# Nanobody variants against a STAS domain-containing protein

The target was a STAS domain-containing protein from Anaerolineae, possibly a single domain of it.

Target sequence: MGFEVNWLIPERVIGIEASGTITEADLMWLNDVLYDSMEEQSLHIVYDASAVQKPFLDLERRAQLLPALTDERMGWMVIVNTVSPVLHFLTTSFASKIKRPIAGATNIEEAMATLSHLDATLATSIEDIA

Starting nanobody (VHH), numbered sequentially: QVQLVESGGGLVQPGRSLRLSCAASGYDISNKLVAWYRQAPGKQRELVASIFKDGKTYYADSVKGRFTISRDNGKNTVYLQMNSLKPEDTAVYYCNVGVNTYWGQGTQVTVSS

Predicted complex (target, then binder):
Amino acid sequence: MGFEVNWLIPERVIGIEASGTITEADLMWLNDVLYDSMEEQSLHIVYDASAVQKPFLDLERRAQLLPALTDERMGWMVIVNTVSPVLHFLTTSFASKIKRPIAGATNIEEAMATLSHLDATLATSIEDIA
Amino acid sequence: QVQLVESGGGLVQPGRSLRLSCAASGYDISNKLVAWYRQAPGKQRELVASIFKDGKTYYADSVKGRFTISRDNGKNTVYLQMNSLKPEDTAVYYCNVGVNTYWGQGTQVTVSS
Repeated sequence: MGFEVNWLIPERVIGIEASGTITEADLMWLNDVLYDSMEEQSLHIVYDASAVQKPFLDLERRAQLLPALTDERMGWMVIVNTVSPVLHFLTTSFASKIKRPIAGATNIEEAMATLSHLDATLATSIEDIA
Repeated sequence: QVQLVESGGGLVQPGRSLRLSCAASGYDISNKLVAWYRQAPGKQRELVASIFKDGKTYYADSVKGRFTISRDNGKNTVYLQMNSLKPEDTAVYYCNVGVNTYWGQGTQVTVSS
């Protein structure tokens, strides 16, 4: 419930799956996970909110609870599996409010390709996986 | 070689307590996110508690006030104190370090009358 996180590329790209009802406690937890995940190189996010039933609507409060997303060690956020225009609008409006670079993709595979174009330092890691 | 070994599980009556341990070797967990997950038969694995490198903790609503996560950096070990156990707490409990980076093999907790 809330957020589930996994490395897509260790130390470089973190996948976040949101589901159900998103609460303040969920946001605070995610913020601490993001800070714990940051190293010297930029940390990119692949965000999937397709299973969210009740999003956190207060964008100003969301920004207050997620200061990690304004950290200079954060990279791009790629939104995947966007089937809800409302969730898409909320996510992109939030990213704009905190001035976080954002992109869209159909799925995780396309998101990873997008990130390798946006950050060339990922290309070696992606090729090693293949 | 990183290994996480959970221990402290067992069969107990409702209302009793257990203390789970997650001992790490080959990796220093003192400055890492460590979490306890549990998985009951036929259910998805769920997050139970987390302890972050700055000492902040998180608990699932179902265990808040009954469970306490703690860390002993000198022993490279994280604990889960489980008080006021309920039948609903019956599950295999897993220790996880990082963002799903290292997992233990699990320890069974059974709460039954």

All structures and changes in binding were computed, not measured.

## N100→Y

In this model, N100→Y appeared to weaken binding relative to the starting design, which remained the reference. In CDR3, N100 had hydrogen-bonded to target N6 and the backbone of V5, both on a strand. The variant could not be placed confidently, perhaps because a bulky ring cannot reproduce the short amide's bonding geometry.

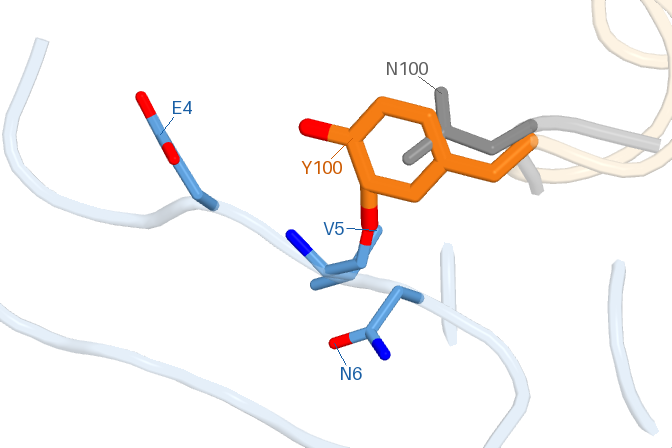
N100→Y beside target E4, V5 and N6, with the old side chain gray, the new one orange and target residues blue. Here and below, any dashes link polar atoms that lie close in one sampled model; some don't hold up in repeat predictions, and the text doesn't count them.

## S50→G + F52→Y + V99→T

S50→G + F52→Y + V99→T was likely a setback. In CDR2, S50 had hydrogen-bonded to target W29, and F52 had rested against the helical residues W29, D32, V33 and D36. Binder V99 had contacted target V5, N6, W7 and I14. No reliable pose emerged. Removing one hydroxyl and adding two at partly nonpolar contacts offered several inseparable explanations.

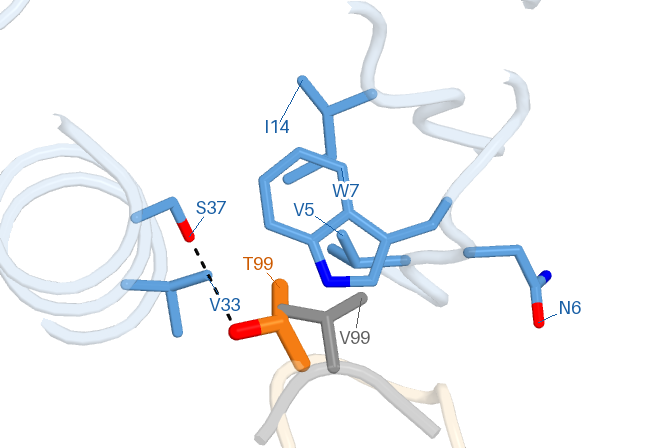
V99→T with target V5, N6, W7, I14, V33 and S37.

## K32→V + F52→V

For K32→V + F52→V, predicted binding was lower, and the binding mode was uncertain. K32, in CDR1, had only grazed target D36, whereas F52 had lain broadly across the helix. Shrinking the ring was thus the more plausible cause, although it was not tested alone.

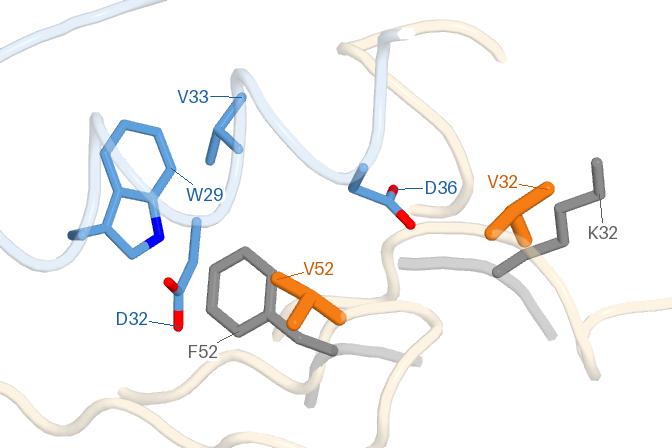
F52→V and K32→V with target W29, D32, V33 and D36.

## K32→R + L33→E + K53→S

When K32→R + L33→E + K53→S was modeled, the complex was destabilized and lacked a dependable pose. Binder L33 and K53 had each touched target D36 and hydrogen-bonded to it through their backbones. Although K32→R conserved charge, the other edits added an acid and removed a base near an acidic surface, which may have been unfavorable.

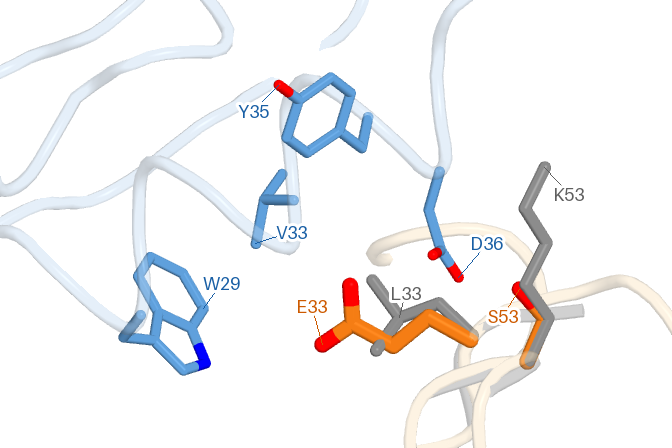
L33→E and K53→S, laid onto the reference pose, with target W29, V33, Y35 and D36.

## D28→T + G98→D

In this model, D28→T + G98→D appeared to strengthen binding, and the variant became the reference. Binder position 28, in CDR1, made no persistent contact before or after. In CDR3, G98 had made none either, but D98 hydrogen-bonded to target W7. That bond plausibly contributed, though removing an acid at position 28 could also have helped against an acidic target.

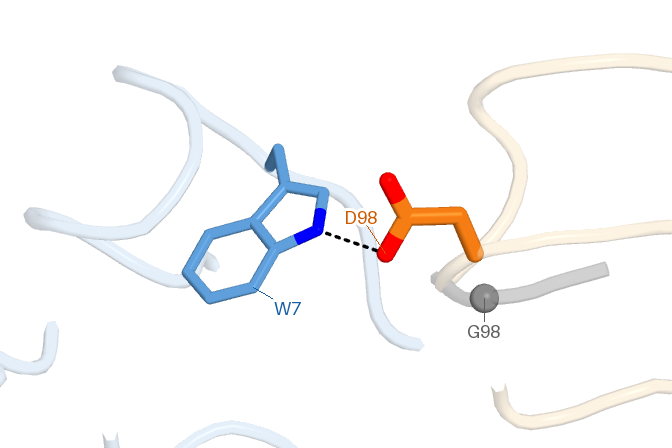
G98→D with target W7.

## K56→R + Y58→F

K56→R + Y58→F was likely a step backward. In CDR2, K56 had formed a salt bridge with target D32, and Y58 had leaned on target W29. Charge and aromaticity were both conserved, yet the model found no convincing pose. The lysine's shape or the tyrosine's hydroxyl may have mattered, but the contacts did not distinguish between them.

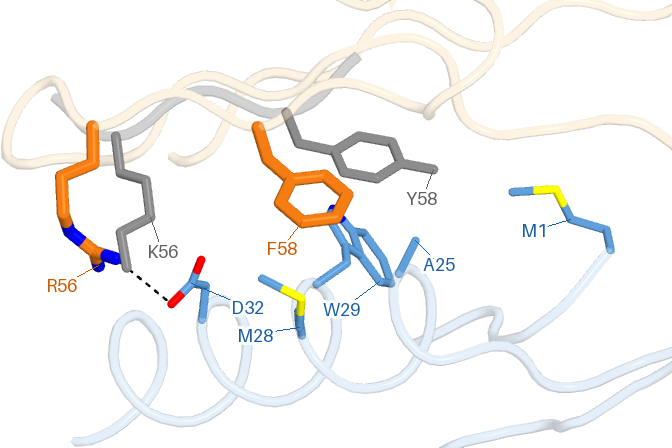
Y58→F and K56→R with target M1, A25, M28, W29 and D32.

## Y58→G

For Y58→G, predicted binding was much lower, with no well-defined complex. Glycine removed the whole side chain that had covered target W29. This isolated edit suggested that the contact was important, although added backbone flexibility may also have been costly.

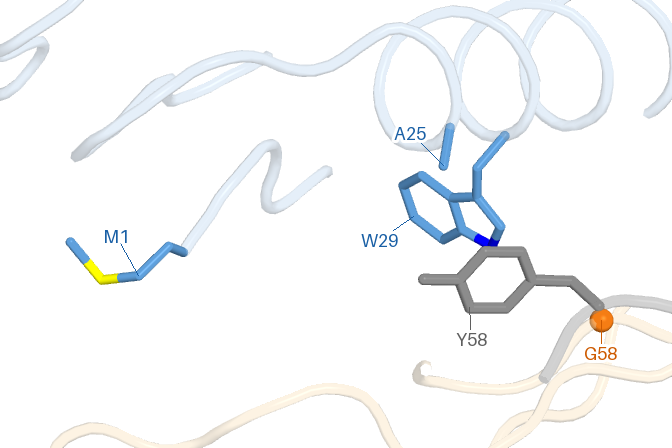
Y58→G with target M1, A25 and W29.

## N100→W

When N100→W was modeled, the complex was strongly destabilized and its arrangement was unresolved. Tryptophan replaced the amide that had bonded to target V5 and N6. Together with the tyrosine result, this suggested that the strand accommodated a compact polar group better than a large aromatic one.

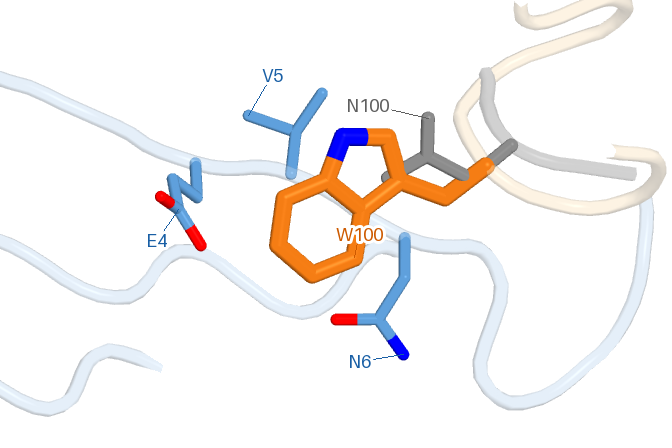
N100→W with target E4, V5 and N6.

## L33→R

In this model, L33→R appeared to leave the nanobody far worse at binding. In the reference, binder L33 lay against target V33, while the variant had no trustworthy pose. Despite the nearby target acids, a long, charged side chain probably suited this nonpolar contact poorly.

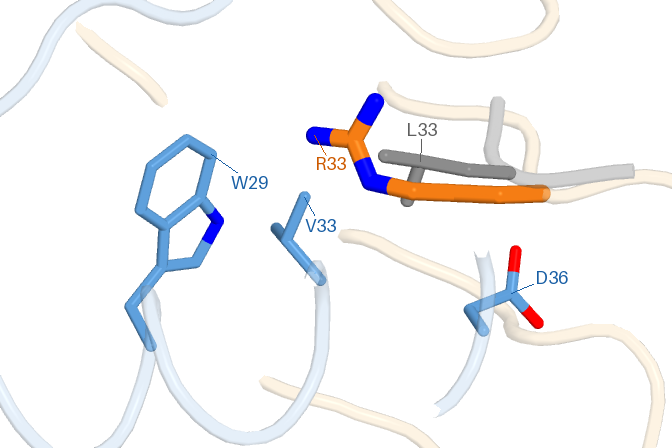
L33→R with target W29, V33 and D36.

## F52→G + D98→A

F52→G + D98→A was likely a major setback. It removed both the ring spanning the target helix and the carboxylate bonded to target W7. The variant's position on the target was uncertain, and either loss could have been responsible.

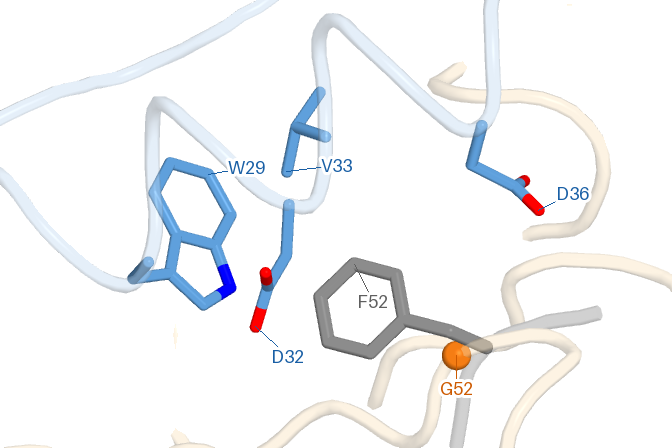
F52→G with target W29, D32, V33 and D36.

## K32→R + F52→N + Y58→D

For K32→R + F52→N + Y58→D, computed binding fell sharply, and no pose was well supported. Binder K32 had been peripheral, but both rings had contacted target W29. Smaller polar replacements probably left that indole poorly covered, though no edit was isolated.

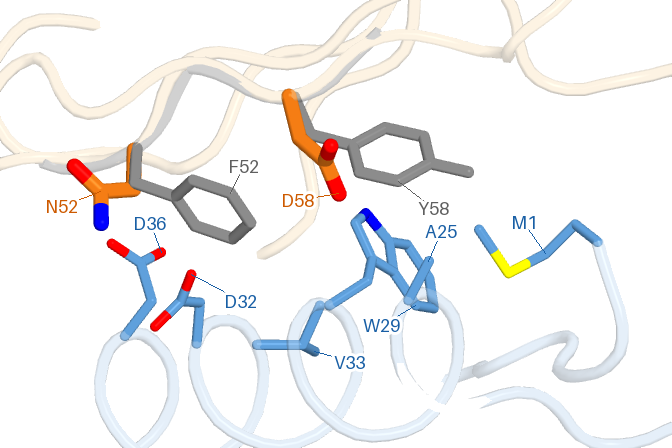
Y58→D and F52→N, laid onto the reference pose, with target M1, A25, W29, D32, V33 and D36.

## K32→Y + K53→R + V99→F

When K32→Y + K53→R + V99→F was modeled, the complex was stabilized, and this variant became the reference. Binder Y32 made no lasting contact. R53 retained the lysine's hydrogen bonds to target D36 and salt bridge to E39, and added a salt bridge to D36. F99 kept target V5, N6 and W7 but exchanged I14 for V33, thereby spanning strand and helix.

Binder N100 switched its hydrogen bond from the backbone of target V5 to that of W7, and binder L33 lost contact with target V33. The broad guanidinium and larger nonpolar ring were both plausible sources of the gain.

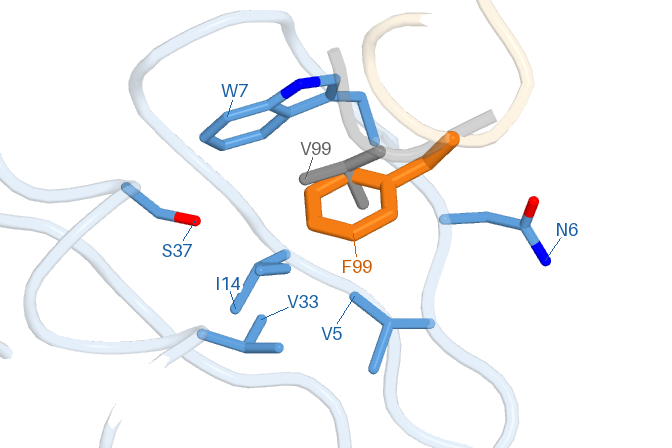
V99→F with target V5, N6, W7, I14, V33 and S37.

## S50→N + F52→Y + D98→G

In this model, S50→N + F52→Y + D98→G appeared to weaken binding greatly, leaving no credible pose. The edits altered the hydrogen-bond partner of target W29, added a hydroxyl to the ring lying on D32, V33 and D36, and removed the acid bonded to W7. Their individual costs were unknown.

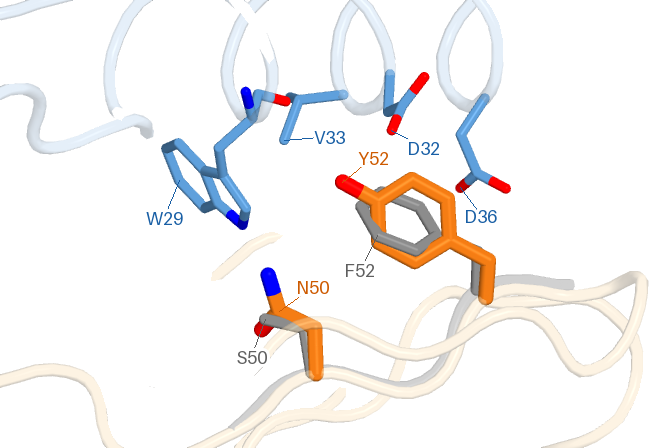
F52→Y and S50→N, laid onto the reference pose, with target W29, D32, V33 and D36.

## Y32→K

Y32→K was likely an improvement, and it was carried into the reference. Neither side chain held a steady target contact, but binder R53 gained a hydrogen bond to the backbone of target M38, and Y58 gained contact with target M1. The effect was presumably indirect, through loop positioning or overall charge. This reversion implied that the earlier gain had come from K53→R, V99→F or both.

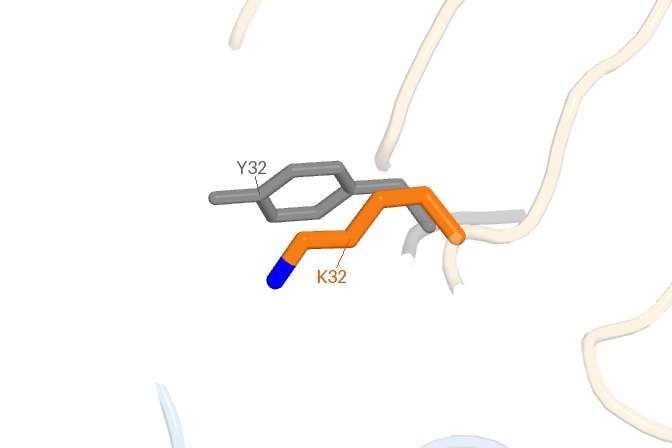
Y32→K, with no target residue close enough to be drawn.

## F99→Y

For F99→Y, predicted binding was much lower. Y99 kept the contacts with target V5, W7 and V33, added N6 and S37, and hydrogen-bonded to D36 and the backbones of V33 and S37. Meanwhile, binder Y58 lost target M1, and N100 shifted from the backbone of target W7 back to that of V5. The added bonds did not explain the decline; burying the hydroxyl may have cost more than they returned.

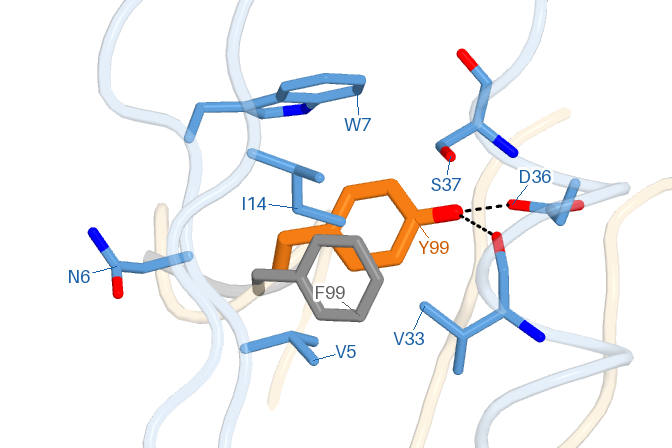
F99→Y with target V5, N6, W7, I14, V33, D36 and S37.

## Y58→L

When Y58→L was modeled, the complex was severely destabilized and could not be positioned with confidence. Y58 had contacted target M1 and W29. Leucine preserved nonpolar character but lacked the flat ring and hydroxyl, suggesting that hydrophobicity alone was insufficient here.

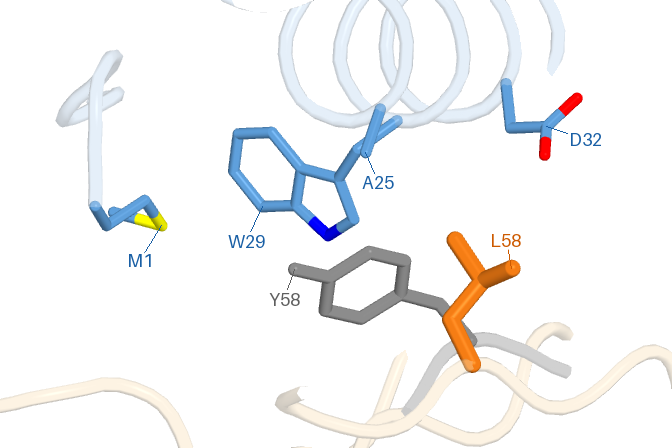
Y58→L with target M1, A25, W29 and D32.

## Final design and target preferences

The best design carried D28→T + K53→R + G98→D + V99→F. It was predicted to bind far better than the starting nanobody, through a confidently modeled interface.

Final sequence: QVQLVESGGGLVQPGRSLRLSCAASGYTISNKLVAWYRQAPGKQRELVASIFRDGKTYYADSVKGRFTISRDNGKNTVYLQMNSLKPEDTAVYYCNVDFNTYWGQGTQVTVSS

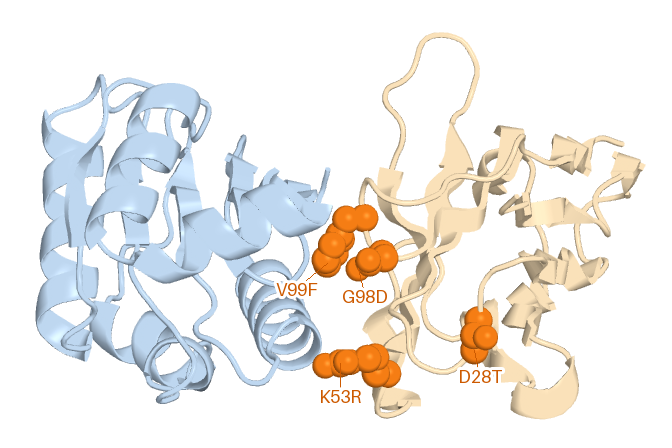
The final complex, with the target pale blue, the binder pale orange and side chains that differ from the start as orange spheres.

The predictions favored surrounding target W29 with binder Y58, framework L47 and the small hydrogen-bonding S50, while F52 covered the adjoining helix. Every variant that changed Y58 or F52 fared worse, although F52 was never edited alone. The target's acids were matched by basic residues, with K56 on D32 and R53 on D36 and E39. Along the strand, the favored CDR3 combined D98 bonded to target W7, a nonpolar F99 between target V5, W7 and V33, and a compact, polar N100.

The predictions argued against smaller side chains at binder position 58, large aromatics at 100, charge at 33 and tyrosine at 99, where extra hydrogen bonds were no guarantee of improvement. At binder position 32, lysine was preferred over tyrosine despite making no steady contact.